# Nanobody design against a bacterial DUF2442 domain-containing protein

Target sequence: MLRGQLPTSALAKSVAFDDSMMHVTLIDGRVISVPILWFPLLRDATSEQRKKYEIGGGGISLHWEDIDEDISVAGLMAGADMNSL

Starting nanobody, numbered sequentially along the chain: QVQLQESGGGLVQAGGSLRLSCAASGRTDSLDSMGWFRQAPGKEREFVAAILLSDGRTYDADSVKGRFAISRDNAKNTVYLQMNSLKPEDTAVYYCAAPTKGESSRFSGFIIYWGQGTQVTVSS

Structure prediction before any mutation:
Amino acid sequence: MLRGQLPTSALAKSVAFDDSMMHVTLIDGRVISVPILWFPLLRDATSEQRKKYEIGGGGISLHWEDIDEDISVAGLMAGADMNSL
Amino acid sequence: QVQLQESGGGLVQAGGSLRLSCAASGRTDSLDSMGWFRQAPGKEREFVAAILLSDGRTYDADSVKGRFAISRDNAKNTVYLQMNSLKPEDTAVYYCAAPTKGESSRFSGFIIYWGQGTQVTVSS
């Protein structure tokens, strides 16, 4: 899903997990879905640990203090967007 | 840098089989896993399967469980997706994807390499 060449702000609103995927909902309604397996600390974490996240910088980053994981929302968007190749 | 090259796509009748290959070249020791996504026209890209390069654990999407199997040939830096019992709903461009071994903190080290894609078309 692409909207052209100009960059757009990627700001997270919430995070949800199913059995294999992490789904990051952005403030603008887009959802970035990536495999949990791509993130070793989340891959090995319990469901309870995965739910305890903080959103930083008004949506720029995701942080799990209990497992010391930090994820860039812009990085997720770039990696999940095939047209960024 | 890493380059990923897919092969094995094509046209097949429903119920048939195909095997996709993804060959990795370059700094392949930087990779954490290799796997497959697919994208059908008008749909979002969807995860299909992946294999961890460290220990060989595999992951499959529910939509393909029991029909597709991912495997790896370490000698060739190549992963395979065996697709059996193909359905028209499996029609898509299949992309190989490989994330780097990332640091656990901040943005650093998280890069995902993508192949160019290979078309799979399943006719009824």
């Amino acid at each position: 899903m692409l909207r052209g060449q100009l960059p757009t702000s990627a700001l997270a609103k919430s995070v949800a997990f199913d059995d294999s995927m992490m789904h990051v909902t952005l403030i603008d309604g887009r959802v970035i879905s990536v495999p949990i397996l791509w993130f070793p600390l989340l891959r090995d974490a319990t469901s309870e640990q995965r739910k305890k996240y903080e959103i930083g910088g008004g949506g720029i980053s995701l942080h799990w203090e209990d497992i010391d994981e930090d994820i860039s929302v812009a990085g997720l968007m770039a990696g999940a967007d095939m047209n960024s190749l | 840098q890493v380059q990923l090259q897919e092969s094995g796509g094509g046209l097949v009748q429903a119920g048939g089989s195909l095997r996709l290959s993804c060959a990795a070249s370059g700094r392949t020791d930087s990779l954490d896993s290799m796997g497959w996504f697919r994208q059908a026209p008008g749909k979002e890209r969807e995860f299909v399967a992946a294999i961890l390069l460290s220990d060989g654990r595999t992951y499959d999407a529910d939509s393909v469980k029991g029909r597709f199997a991912i495997s790896r040939d370490n000698a060739k830096n190549t992963v395979y997706l065996q697709m059996n019992s193909l359905k028209p709903e499996d029609t898509a461009v299949y992309y190989c994807a490989a994330p780097t071994k990332g640091e656990s903190s901040r943005f650093s080290g998280f890069i995902i390499y993508w192949g160019q894609g290979t078309q799979v078309t399943v006719s009824s």

Every structure and binding outcome here comes from computer prediction, not measurement.

## 1. P99V and E103R

Both swaps are in the binder's CDR3 loop, where P99 rests against target W38 and E103 has no lasting contact. True or false: predicted binding changes very little from the starting design, our first incumbent?

False; it deteriorates sharply. The mutant has no reliable pose to inspect. Removing a rigid proline and reversing a charge could each unsettle the loop.

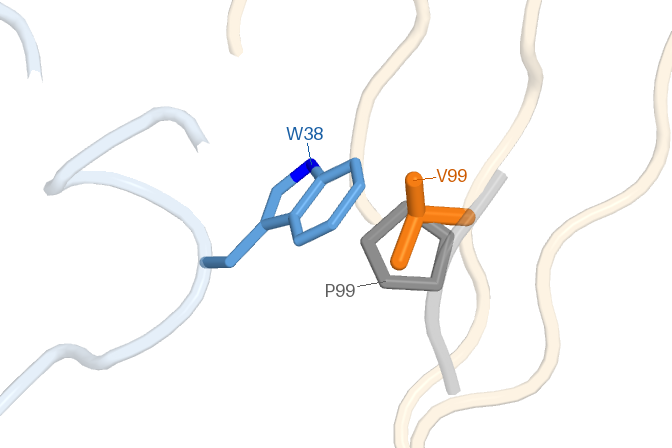
P99V beside target W38, with the old side chain gray, the new one orange and the target blue. Each close-up shows one of several predicted models, with close polar atoms joined by dashes; the discussion ignores those that don't recur across predictions.

## 2. S105Y and F107Q

In CDR3, S105 grazes target E69 and D70, while F107 lies against target I71. Do these swaps reduce predicted affinity?

No, they leave it about as is, and the incumbent stays. Y105 finds no stable partner, and Q107 only brushes target S72 and G75. The phenylalanine's contact may be worth little in this pose.

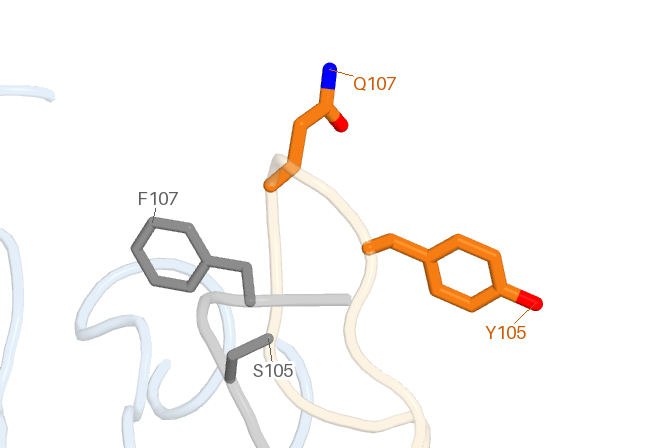
F107Q and S105Y, with the old binder laid onto the new pose and no target residue near enough to draw.

## 3. S33T and S105A

CDR1's S33 lightly touches target L37 and W38, as CDR3's S105 does target E69 and D70. Is this mutant predicted to bind better, worse or the same?

Worse, with no trustworthy pose. One swap adds a methyl group and the other removes a hydroxyl, but which matters is unclear.

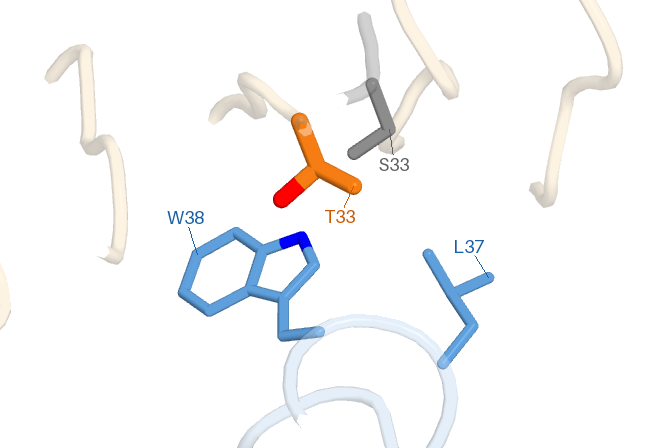
S33T with target L37 and W38.

## 4. P99V and F107V

Valines replace CDR3's P99, against target W38, and F107, against target I71. Is this a predicted improvement on the incumbent?

No, a step backward, and the pose is uncertain. P99V has now appeared in two weaker mutants, though never alone, so its own effect is unknown.

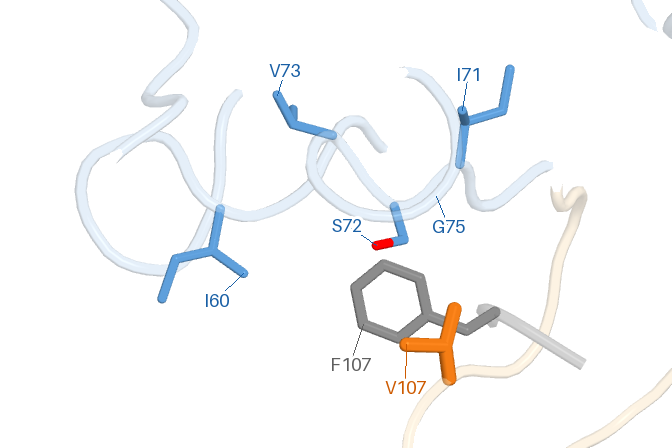
F107V with target I60, I71, S72, V73 and G75.

## 5. P99F and F110P

CDR3's P99 and F110 both press against target W38. True or false: these swaps barely change predicted binding?

False; it falls steeply, and no dependable pose emerges. A bulky ring at 99 may crowd the tryptophan, while proline at 110 removes an aromatic partner and constrains the backbone.

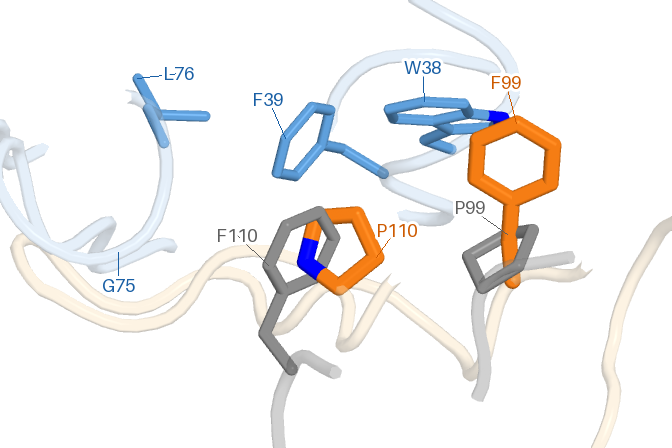
F110P and P99F, laid onto the earlier design's pose, with target W38, F39, G75 and L76.

## 6. P99L and T100Q

P99 contacts target W38, while its CDR3 neighbor T100 has no consistent partner. Does this pair lower predicted affinity?

Yes, greatly, and the mutant cannot be placed with confidence. Leucine may be too long for the space beside W38, although T100Q could also be responsible.

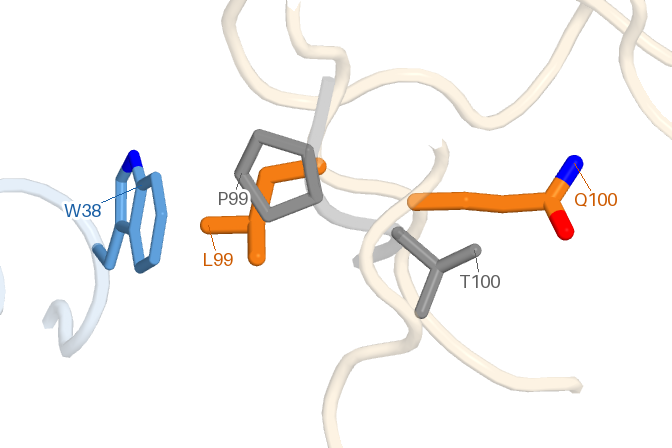
P99L and T100Q, laid onto the earlier design's pose, with target W38.

## 7. L52V and I112V

CDR2's L52 leans on target R43, and CDR3's I112 on target W38 and G79. With each a carbon smaller, is predicted binding better, worse or the same?

Better, and both swaps carry forward in a new incumbent. V52 still meets R43, and V112 keeps W38 while releasing G79. Smaller hydrophobic side chains may let the surfaces settle together more easily, though neither swap is tested alone.

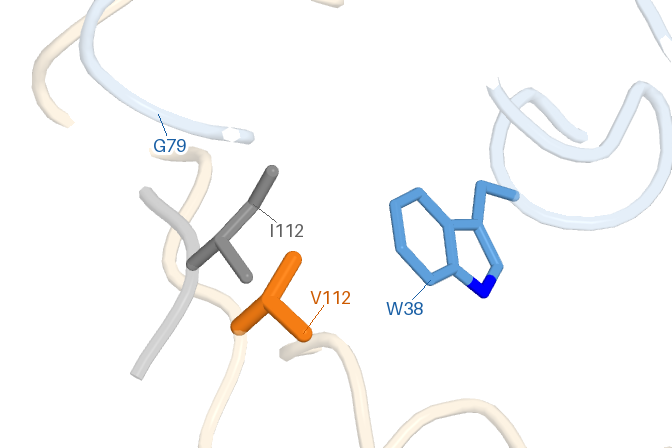
I112V with target W38 and G79.

## 8. S105Q and F110N

In the incumbent's CDR3, S105 sits against target I71, and F110 against target W38 and F39. Is the mutant predicted to be an improvement?

No, a large step backward, without a credible pose. Asparagine is probably a poor substitute for a ring nestled against two aromatics. That fits the F110P result, although both mutants carry another swap.

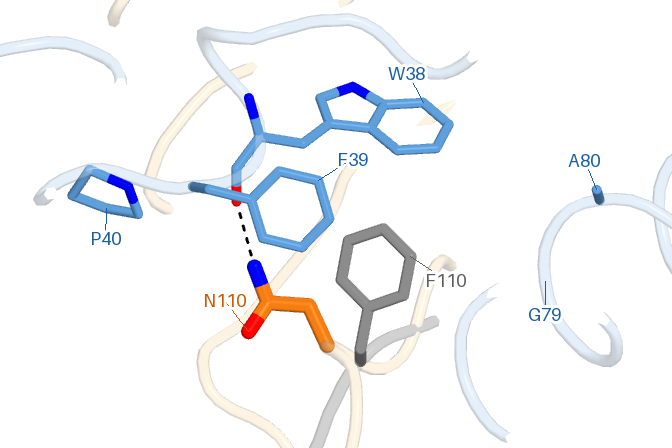
F110N with target W38, F39, P40, G79 and A80.

## 9. P99V and G102L

In CDR3, P99 lies against target W38, and G102 makes no regular contact. True or false: predicted binding stays close to the incumbent's?

False; it improves, and both swaps are kept. V99 holds on to W38, and L102 has no steady partner. The pose shifts, however, bringing binder R57 against target R43, binder K101 against target P40 and binder F107 against target S61.

Replacing a flexible glycine and a rigid proline may reshape the loop. P99V appeared earlier in weaker mutants, so its value seems to depend on the accompanying residues.

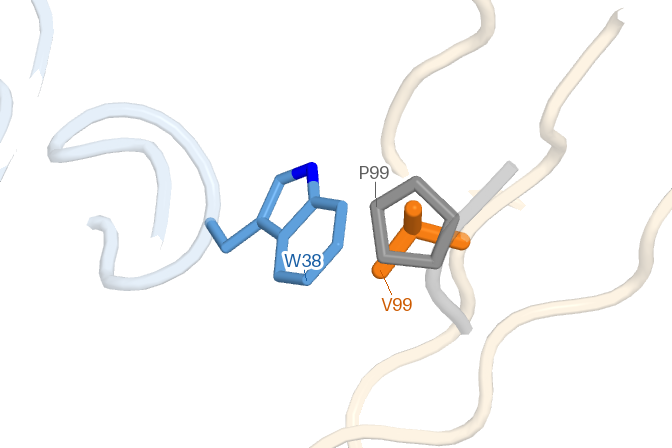
P99V with target W38.

## 10. K101P and R106G

CDR3's K101 now rests on target P40, and R106 skims target D70. Do these swaps weaken predicted binding?

No, they strengthen it, and this mutant becomes the incumbent. P101 still rests on P40 and G106 still skims D70, so the contacts do not explain the gain. Proline may steady the loop, while glycine may permit a favorable turn.

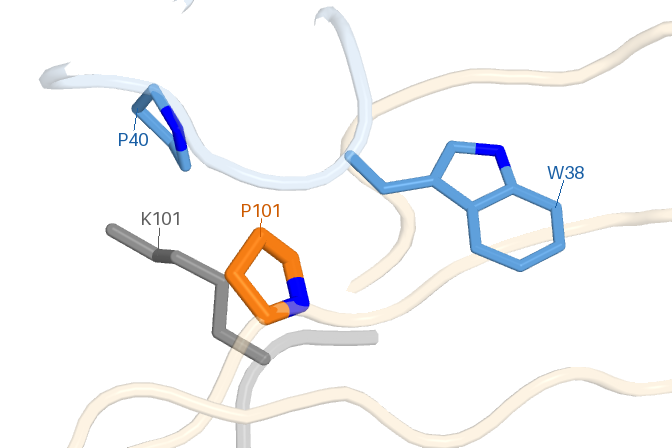
K101P with target W38 and P40.

## 11. Y59I and F107W

CDR2's Y59 lies against target L37 and R43. CDR3's F107 now spans target S61, D70, I71 and S72. Is the mutant's predicted binding better, worse or the same?

Much worse. Binder W107 keeps the same partners, but I59 trades target R43 for S20, and binder framework residue F47 loses target L37. This points toward position 59, where a flat tyrosine ring may suit the arginine in a way a branched chain cannot.

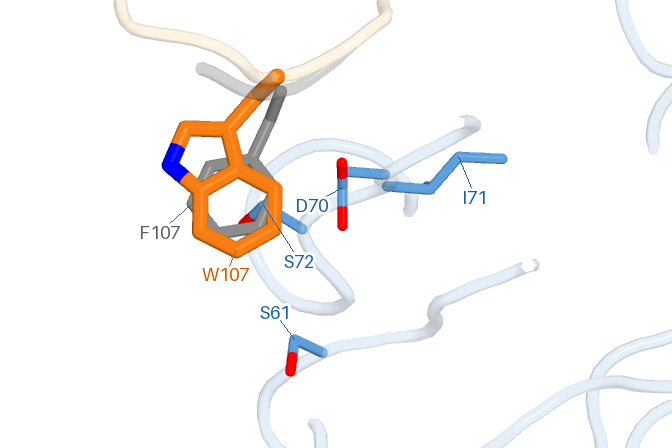
F107W with target S61, D70, I71 and S72.

## 12. Y59L and F107I

Leucine replaces Y59, the partner of target L37 and R43, and isoleucine replaces F107, the partner of target S61 and D70 through S72. Is an improvement predicted?

No, a major setback. L59 also exchanges R43 for S20, and I107 loses S61. Binder F47 again leaves target L37, although binder V52 now reaches it. The repeated pattern suggests that the tyrosine helps organize this patch.

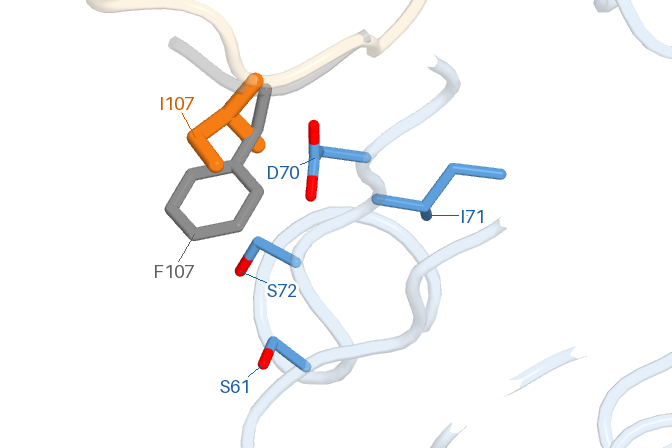
F107I with target S61, D70, I71 and S72.

## 13. G106S and F107I

In CDR3, G106 brushes target D70, and F107 covers target S61, D70, I71 and S72. True or false: these swaps make little difference to predicted binding?

False; it declines. S106 still brushes D70, but I107 loses S61 and I71. Isoleucine probably covers this surface less well than a ring. The drop is smaller than when F107I accompanies Y59L, further hinting that Y59 matters.

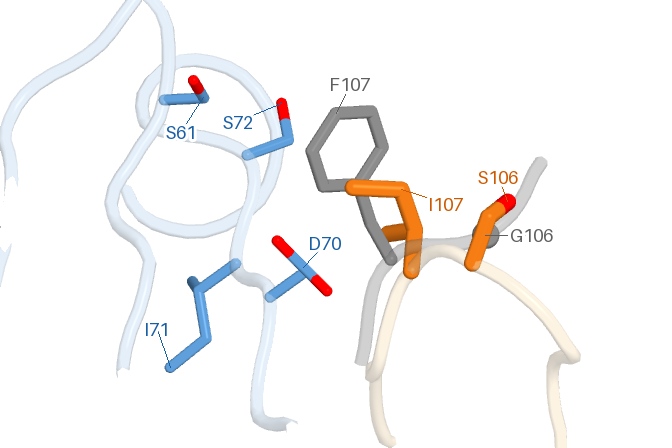
F107I and G106S with target S61, D70, I71 and S72.

## 14. R57E and S108T

CDR2's R57 forms a salt bridge with target D44 and lies against target R43, despite their like charges. CDR3's S108 touches target F39, hydrogen-bonds to E69 and makes a backbone-to-backbone hydrogen bond with D70. Do the swaps reduce predicted affinity?

Yes, they do. T108 preserves those interactions and also presses on E69, but E57 has no lasting contact, and binder P101 loses target P40. Glutamate might seem a natural match for R43, yet losing the D44 salt bridge probably outweighs any relief from repulsion.

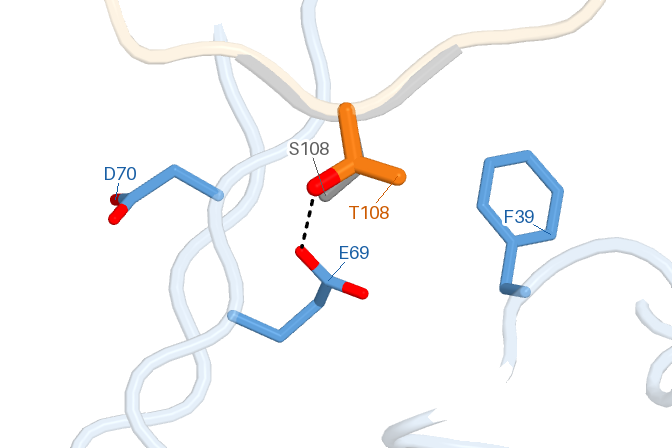
S108T with target F39, E69 and D70.

## 15. G106A and V112P

In CDR3, G106 grazes target D70, and V112 sits against target W38. Is this mutant predicted to be better, worse or the same?

Far worse. A106 still grazes D70, but P112 abandons W38 for target M82, and binder framework residue Y95 loses target L85. Proline lacks a backbone NH and may distort the base of the loop, where both isoleucine and valine reach the tryptophan.

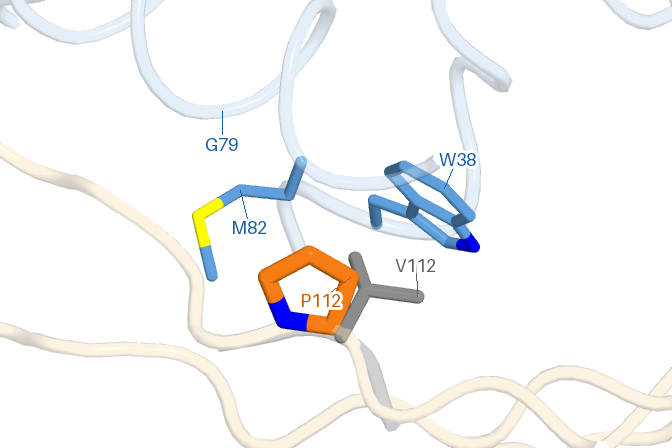
V112P with target W38, G79 and M82.

## 16. S33T and F107V

CDR1's S33 just touches target L37 and W38, while CDR3's F107 spreads over target S61, D70, I71 and S72. Is the mutant a predicted improvement?

No, a step backward. T33 makes firmer contact with L37, but V107 retains only I71 and S72. Reduced coverage is a plausible cause, though S33T also appears in an earlier weaker mutant.

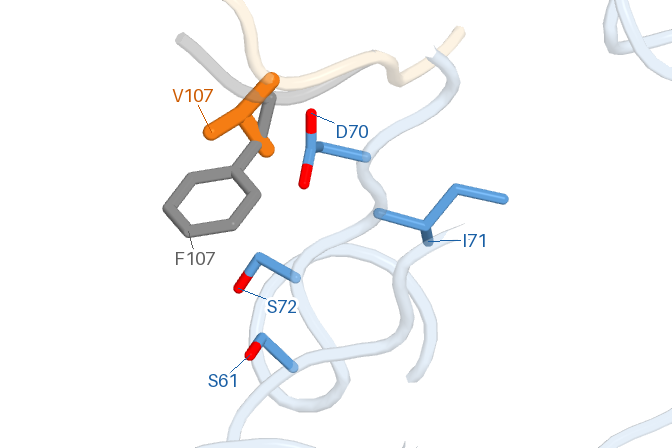
F107V with target S61, D70, I71 and S72.

## What this target wants

The best design is mutant 10, carrying L52V, P99V, K101P, G102L, R106G and I112V. It is predicted to bind far better than the start, with a confidently modelled interface.

Final sequence: QVQLQESGGGLVQAGGSLRLSCAASGRTDSLDSMGWFRQAPGKEREFVAAIVLSDGRTYDADSVKGRFAISRDNAKNTVYLQMNSLKPEDTAVYYCAAVTPLESSGFSGFIVYWGQGTQVTVSS

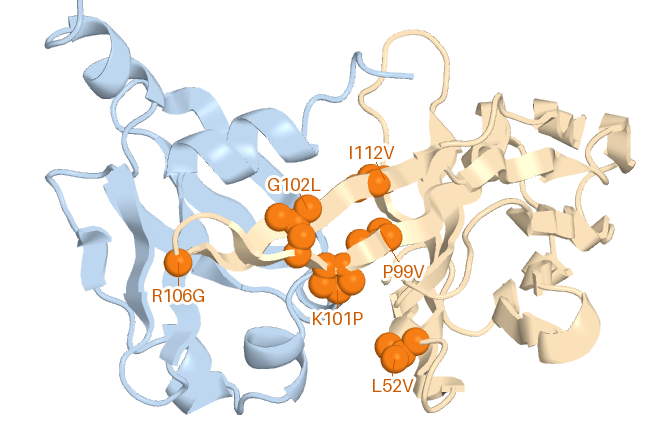
The final complex, with the target pale blue, the binder pale orange and the changed side chains as orange spheres.

The predictions favor hydrophobic cover for the helical patch around target W38: compact valines at binder 99 and 112, aromatic F37 and F110, and P101 against target P40. Nearby, binder F47 and Y59 cover target L37, while D32 and R57 form salt bridges with target R43 and D44, respectively. A small hydrophobic V52 also suits R43.

Along the target strand from E69 to S72, the predictions favor binder S108's hydrogen bonds and, in the final pose, a phenylalanine at 107 preceded by glycine. Binder framework residues R45, Y95 and W114 hold the target's tail at L85.

They disfavor removing the ring at 59 or 110, an acid at 57, proline at 112 and large side chains at 99. Because every swap comes paired with another, these preferences remain inferences.